# A nanobody against the glutamine-binding protein GlnH

Tyrosine, with its broad ring and hydrogen-bonding hydroxyl, is the most distinctive residue of the site studied here, appearing in both helix and strand. The target was GlnH, an ABC transporter glutamine-binding protein from Actinomycetes, and the binder was a nanobody. All structures and binding outcomes were computational estimates, and none was measured.

Target sequence: MTNERTGFDVDIARWMAASLGVDPEKIEFQAIASANREQAIVNGDIDYYVGTYSITDKRKEQISFAGPYFVTGQGLLVGADSDIKSVDDLSADTTVCSATGSTPIQNIKTNYPDVPTKEYDTYSKCVEDLKNGQVDAVTTDEAILIGYAAQDPDKLKVVGEPFSEERYGIGLAKGDDALAEYFNTQLTDGGEIWQQIFDNNLGASGVKATQPEVDPIG

Starting nanobody: EVQLVESGGGLVQPGGSLRLSCAASGFSSADDFDSWVRQAPGKGLEWVSYILYDGALINYADSVKGRFTISRDNSKNTLYLQMNSLRAEDTASYYCARARGFPLSYDVWGQGTLVTVSS

Modelled complex:
Amino acid sequence: MTNERTGFDVDIARWMAASLGVDPEKIEFQAIASANREQAIVNGDIDYYVGTYSITDKRKEQISFAGPYFVTGQGLLVGADSDIKSVDDLSADTTVCSATGSTPIQNIKTNYPDVPTKEYDTYSKCVEDLKNGQVDAVTTDEAILIGYAAQDPDKLKVVGEPFSEERYGIGLAKGDDALAEYFNTQLTDGGEIWQQIFDNNLGASGVKATQPEVDPIG
Amino acid sequence: EVQLVESGGGLVQPGGSLRLSCAASGFSSADDFDSWVRQAPGKGLEWVSYILYDGALINYADSVKGRFTISRDNSKNTLYLQMNSLRAEDTASYYCARARGFPLSYDVWGQGTLVTVSS
Repeated sequence: MTNERTGFDVDIARWMAASLGVDPEKIEFQAIASANREQAIVNGDIDYYVGTYSITDKRKEQISFAGPYFVTGQGLLVGADSDIKSVDDLSADTTVCSATGSTPIQNIKTNYPDVPTKEYDTYSKCVEDLKNGQVDAVTTDEAILIGYAAQDPDKLKVVGEPFSEERYGIGLAKGDDALAEYFNTQLTDGGEIWQQIFDNNLGASGVKATQPEVDPIG
Repeated sequence: EVQLVESGGGLVQPGGSLRLSCAASGFSSADDFDSWVRQAPGKGLEWVSYILYDGALINYADSVKGRFTISRDNSKNTLYLQMNSLRAEDTASYYCARARGFPLSYDVWGQGTLVTVSS
């Protein structure tokens, strides 16, 4: 069955399948609920999984990973003239805005409890308040923030390193070190292919990224 | 559970226009990117456009820039694609799809609506 999906993760998966000599028309993509991803790999229902799948020690108890092939995380958007350079510059005197009920705003409330927060149902309202001086920063996924900064680069900038990193990997059967090493070699040697996949899917959005180094197998 | 249903497809002559709709049911969030993706007969999927939930972040494939306009009406929970200056190569099934966070992969897909551009 020909794969009918598109996107960055899909093209990573197609690259790995092509590297194994798999006919593109024989690749099958399955919808897997997030809670079932490890079980689907363990049961052999899928050969490998690519899909914003963070590498964690807990998951490594059940499966193995190749990668990471992409790193992202929570960032900060501030005014171009702001003295805030990272999340560590936030204080009781700085107000941070994000979306109501979002994971990024809960991270601020949990890990920076002295920092005042403001919430809206859209990031646009946070960005409007940032431009008007009503808040001092906006926080969410760095790729979204880079998109806003690109729209108004004279007034907005993304600052600091991502401070809640997600390292997306390729999930595969536990103990298949040969396949994991093979995929890691394909990623490492294929920096130009990686860049083409990124440019085709994400680069036109204004997002910039560098291919991450793969983790050692183990 | 989010469901997406497309409508508005049909037969149109080259140079004509159509407006596609995608009605969503279920919850939406500020992190949702909604997209149009199309599949020409016998071809693979081609990304067409995306829009962030608040309408602030919009992008288009080079093949459709200047001819297609994506929009959304959050009061109706509906995504739109206005297609102008249609060409034979725009003939495809058009799908709406949703991703949480930047569209690295789409979690929810509609069933599609067929657009045929033919004299």

Numbering runs sequentially along each chain, with no antibody scheme. Every replacement was made in the binder's loops (CDRs), and each candidate was compared with the parent, the best design up to that point.

## 1. Leu52Met, Phe102Val, Leu104Asn

The sequence containing Leu52Met, Phe102Val and Leu104Asn was predicted to bind more loosely than the starting design. CDR2 gained a flexible side chain, while CDR3 lost hydrophobic bulk. Neither design docked convincingly, so no contacts could explain the difference.

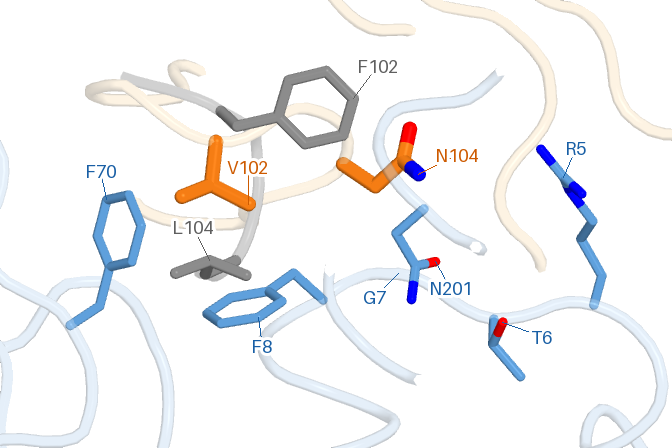
Leu104Asn and Phe102Val near target Phe8, Phe70 and Asn201, with the old binder overlaid on the new pose (old side chains gray, new orange, target blue). Here and below, any dashes link polar atoms that lie close in one sampled model; the text goes by what most predictions agree on, which may be fewer bonds.

## 2. Ala30Gly, Tyr50Asn, Ala56Val

The expectation from modelling was that Ala30Gly, Tyr50Asn and Ala56Val would weaken binding. They removed a methyl group from CDR1 and, in CDR2, removed a ring and added a branched side chain. Placement on the target remained uncertain.

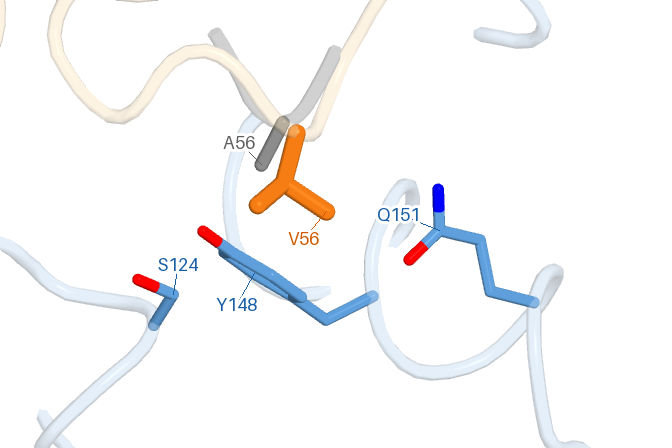
Ala56Val with target Ser124, Tyr148 and Gln151.

## 3. Tyr53His, Leu57Ser, Leu104Tyr

Predicted affinity for the Tyr53His, Leu57Ser and Leu104Tyr candidate went down. Both leucines, in CDR2 and CDR3, gave way to hydroxyl-bearing residues, and the ring at 53 shrank. Again there was no dependable pose to interpret.

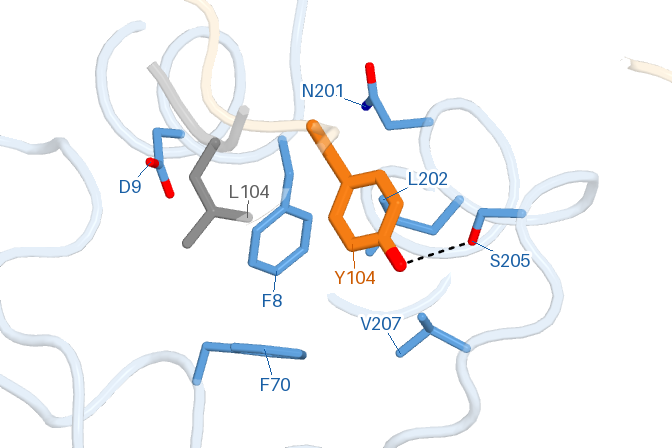
Leu104Tyr with target Phe8, Phe70, Leu202 and Val207.

## 4. Asp31Met, Ser105Asn, Tyr106Gln

With Asp31Met, Ser105Asn and Tyr106Gln, computed affinity worsened. CDR1 lost a negative charge and CDR3 gained amides, but no defined interface emerged.

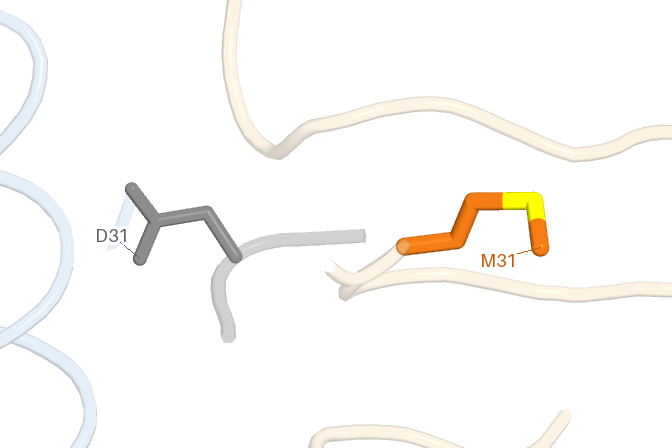
Asp31Met, with the old binder overlaid on the new pose and no target residue close enough to draw.

## 5. Phe33Leu, Leu57Thr, Phe102Tyr

Phe33Leu, Leu57Thr and Phe102Tyr made what was likely, by prediction, a poorer binder than the parent. CDR1 lost a ring, and CDR2 and CDR3 each gained a hydroxyl. The pose stayed unresolved, and the starting design remained the parent.

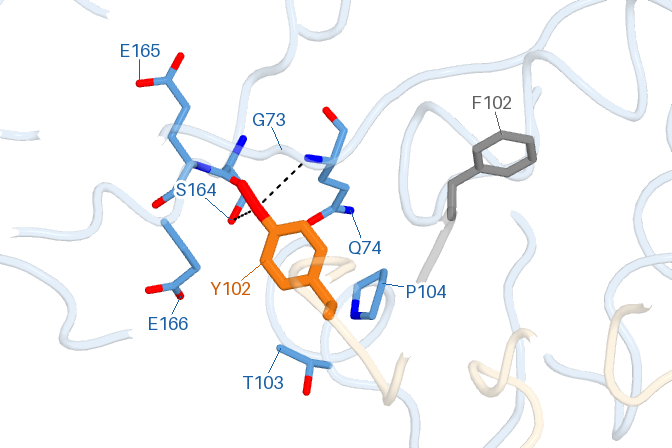
Phe102Tyr near target Gln74, Thr103 and Glu165, with the old binder overlaid on the new pose.

## 6. Asp31Glu, Phe102Asn, Ser105Leu

For Asp31Glu, Phe102Asn and Ser105Leu, the predicted call was enhanced binding. A credible pose appeared where there had been none. In CDR1, Glu31 hydrogen-bonded to target Tyr123 and lay against that residue and Ile144. In CDR3, Leu105 nestled against the target's aromatic Phe8, Phe70 and Tyr168, while Asn102 only grazed Phe70, Thr72, Ala143 and Val207.

Glutamate's longer reach and leucine's nonpolar surface plausibly helped, although their contributions could not be separated. This candidate became the parent.

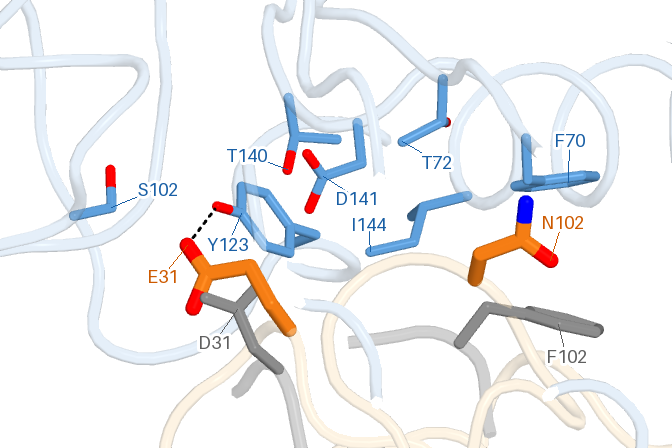
Asp31Glu and Phe102Asn with target Phe70, Thr72, Tyr123 and Ile144.

## 7. Glu31Leu, Asp54Ser, Gly101Lys

The sequence containing Glu31Leu, Asp54Ser and Gly101Lys was predicted to bind far more loosely, and it lacked a reliable pose. Leucine could not reproduce Glu31's hydrogen bond to target Tyr123. In the parent, CDR2's Asp54 had rested on target Thr122 and hydrogen-bonded to Tyr148 and to Ser124, including its backbone, a network that serine was probably too short to span. Lysine also brought bulk and charge where Gly101 had skimmed target Asp141, Ala143 and Ile144.

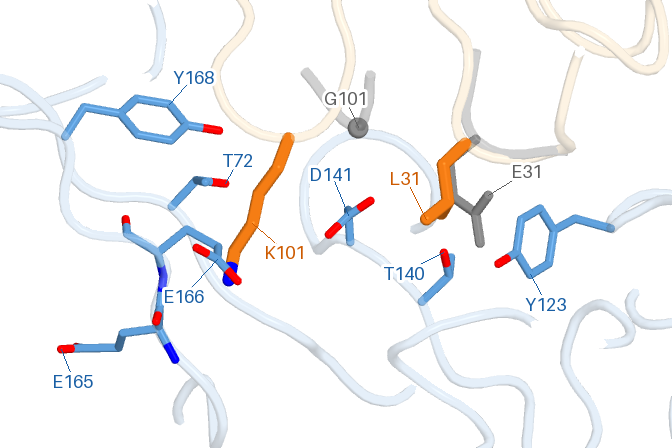
Glu31Leu and Gly101Lys, overlaid on the parent's pose, near target Tyr123, Asp141 and Glu166.

## 8. Asn59Met, Leu104Thr, Tyr106Phe

The modelled effect of Asn59Met, Leu104Thr and Tyr106Phe was much weaker binding, with no settled pose. Methionine gave up the CDR2 amide that had hydrogen-bonded to the backbone of target Ser205. Threonine offered less nonpolar surface where Leu104 had leaned on target Leu202 and Ser205. Tyr106 had made no persistent target contact, so its part was unclear.

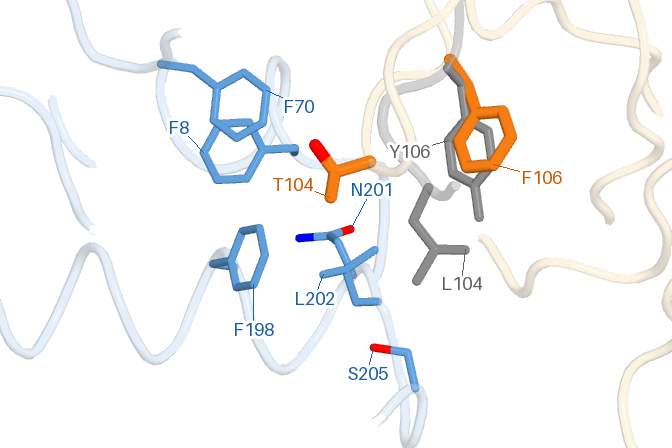
Leu104Thr and Tyr106Phe with target Phe8, Phe70, Leu202 and Ser205.

## 9. Asp54Thr, Leu57Phe, Asn59Val

Predicted affinity for the Asp54Thr, Leu57Phe and Asn59Val candidate fell sharply, and its placement became uncertain. All lay in CDR2. Leu57 had fitted against Ile144, Gly147, Tyr148 and Gln151 on a target helix, where a rigid ring may have sat badly. The carboxylate at 54 and the amide at 59, both hydrogen-bonding groups, disappeared as well.

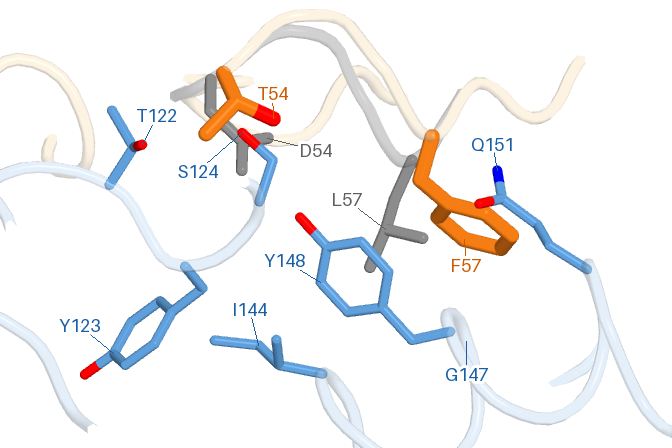
Leu57Phe and Asp54Thr, overlaid on the parent's pose, with target Ser124, Ile144, Tyr148 and Gln151.

## 10. Asn102Phe, Leu104Pro, Leu105Asn

With Asn102Phe, Leu104Pro and Leu105Asn in CDR3, computed affinity worsened greatly, and no trustworthy pose remained. Phenylalanine enlarged a side chain that had only brushed the target. Proline constrained the backbone where Leu104 had met target Leu202, and asparagine put a polar amide where Leu105 had met aromatic rings. Losing those leucines was a plausible cause.

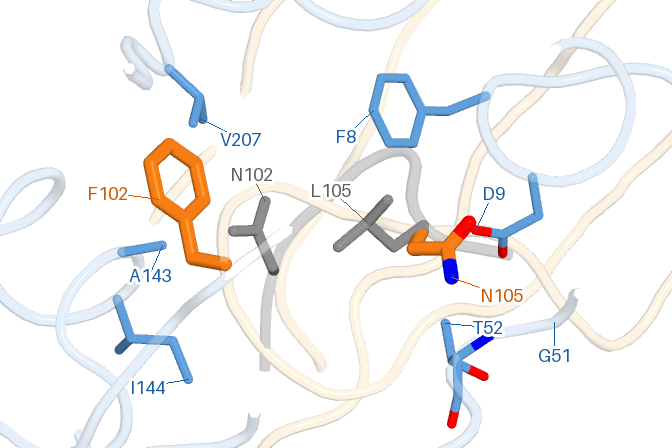
Leu105Asn and Asn102Phe, overlaid on the parent's pose, near target Phe8, Thr52, Ala143 and Val207.

## 11. Tyr50Ala, Leu57Val, Tyr106Leu

Tyr50Ala, Leu57Val and Tyr106Leu gave a binder predicted to be poorer than the parent, without a clear pose. CDR2's Tyr50 had lain against target Ser205 and hydrogen-bonded to its backbone, which a methyl side chain could hardly imitate. Valine shortened the reach of position 57 toward the target helix, while position 106 had no steady contact to lose.

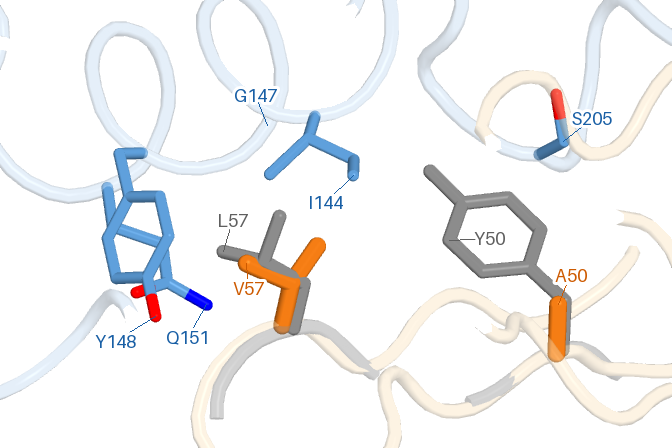
Leu57Val and Tyr50Ala with target Ile144, Tyr148, Gln151 and Ser205.

## 12. Tyr50Gly, Leu57Val, Pro103Ser

For Tyr50Gly, Leu57Val and Pro103Ser, the predicted call was greatly reduced binding, again with uncertain docking. Besides trimming the same CDR2 side chains, this candidate removed the CDR3 proline that had touched target Val207. Glycine and serine may also have loosened their loops.

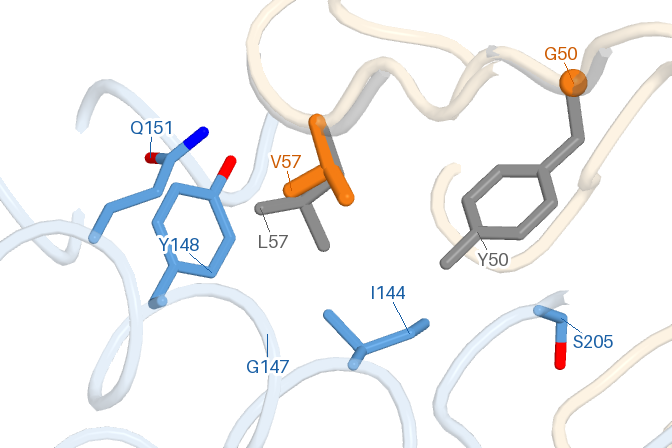
Leu57Val and Tyr50Gly, overlaid on the parent's pose, with target Ile144, Tyr148 and Ser205.

## 13. Phe33Trp, Pro103Arg, Asp107Tyr

The sequence containing Phe33Trp, Pro103Arg and Asp107Tyr was predicted to bind more loosely, although it kept a pose. Trp33 still met target Ile144, and Arg103 still met Val207, so the added bulk found no new partners. At 107, in CDR3, aspartate's hydrogen bond to target Thr52 vanished, and tyrosine made no lasting contact in exchange, which may have contributed.

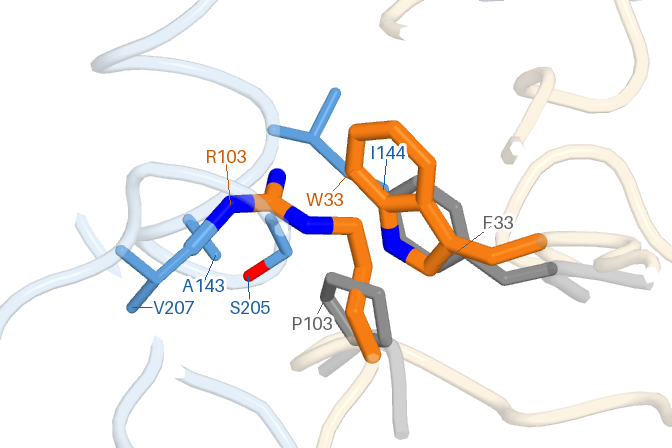
Pro103Arg and Phe33Trp with target Ala143, Ile144, Ser205 and Val207.

## 14. Ala30Val, Leu57Met, Tyr106Phe

The expectation was that Ala30Val, Leu57Met and Tyr106Phe would weaken binding severely. These were conservative replacements, yet the pose became unreliable. Valine may have crowded target Tyr123, against which Ala30 had sat, and methionine may have matched the helix less well than branched leucine. Contacts offered no explanation for any effect at 106.

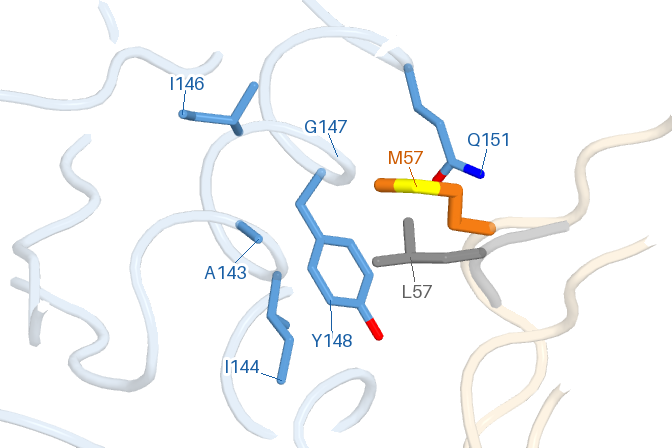
Leu57Met, overlaid on the parent's pose, with target Ile144, Gly147, Tyr148 and Gln151.

## 15. Glu31Ile, Leu57Phe, Leu104Ala

Predicted affinity for the Glu31Ile, Leu57Phe and Leu104Ala candidate dropped steeply, and it did not dock convincingly. Isoleucine could not hydrogen-bond to target Tyr123, phenylalanine again set a ring against the helix, and alanine had little reach toward target Leu202. Any of these could have been responsible.

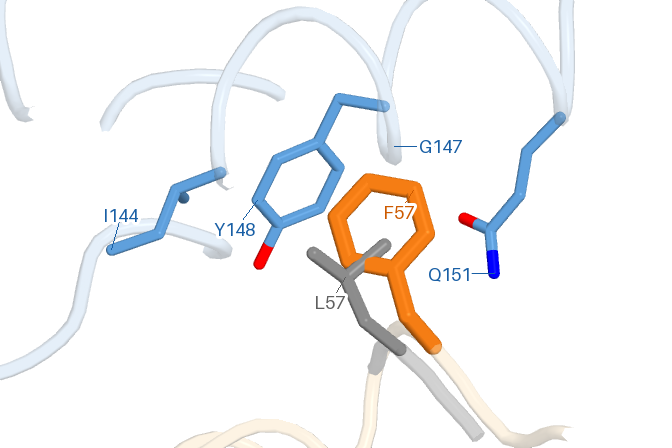
Leu57Phe, overlaid on the parent's pose, with target Ile144, Gly147, Tyr148 and Gln151.

## 16. Ala56Asp, Asn102Phe, Asp107Gln

With Ala56Asp, Asn102Phe and Asp107Gln, computed affinity improved greatly, and all were carried forward. Where Asn102 had made glancing contact, phenylalanine settled against target Phe70, Ala143, Phe198, Leu202 and Val207, a nonpolar patch well suited to a ring. In CDR2, Asp56 kept alanine's contact with target Tyr148 and its backbone hydrogen bond to Gln151, and also reached Ser124. Gln107 rested on target Thr52 without the former hydrogen bond.

Elsewhere, binder Pro103 gained contact with target Ser205, and Leu104 with Ala204. Binder Trp47 and Asn59 lost their respective packing and hydrogen bond to Ser205.

No replacement could be credited alone. Phe102 had also been present in the starting design and candidate 10, both lacking Leu105, which suggested that its value depended on its neighbours.

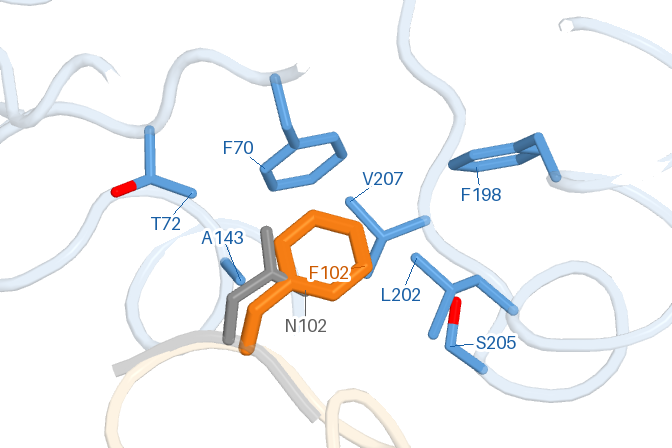
Asn102Phe with target Phe70, Ala143, Phe198, Leu202 and Val207.

## The resulting design

Candidate 16 was the best overall, predicted to bind far better than the start, with an interface modelled at moderate confidence. Because position 102 had returned to phenylalanine, its net replacements were Asp31Glu, Ala56Asp, Ser105Leu and Asp107Gln.

Final nanobody: EVQLVESGGGLVQPGGSLRLSCAASGFSSAEDFDSWVRQAPGKGLEWVSYILYDGDLINYADSVKGRFTISRDNSKNTLYLQMNSLRAEDTASYYCARARGFPLLYQVWGQGTLVTVSS

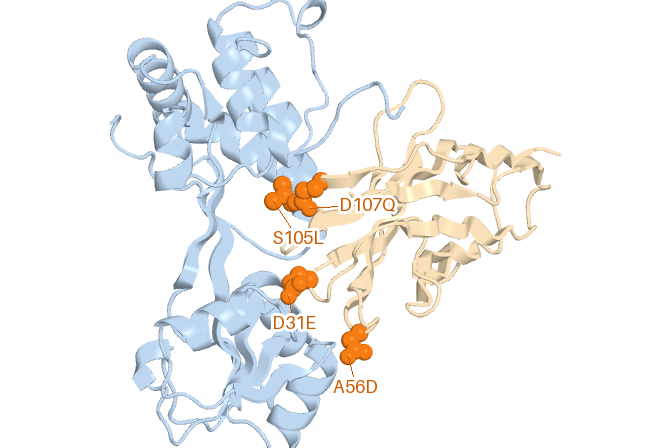
The final complex, with target pale blue, binder pale orange and side chains differing from the start as orange spheres.

## What the predictions favored for this target

Since replacements always came in groups, these preferences were inferences. The predictions favored a hydrophobic CDR3, with Phe102 against target Phe70, Phe198 and Leu202, Leu105 against target Phe8, Phe70 and Tyr168, and Pro103 and Leu104 beside target Ser205. In CDR2, they favored leucines at 52 and 57 against target Ile144 and Tyr148.

Polar anchors completed the interface: binder Glu31 to target Tyr123, Asp54 to target Ser124 and Tyr148, and Tyr50 to the backbone of target Ser205. Small Ala30 beside target Tyr123, along with Asp56 and Gln107, also belonged to the preferred combination. The hydrogen bonds from binder positions 59 and 107 appeared dispensable in that setting.

The predictions argued against hydrophobic residues at 31, losing the carboxylate at 54 or the ring at 50, and small polar residues at 105. Every candidate that replaced Leu57 or Leu104 fared worse, even when the new side chain was also hydrophobic, suggesting that shape mattered as well as chemistry.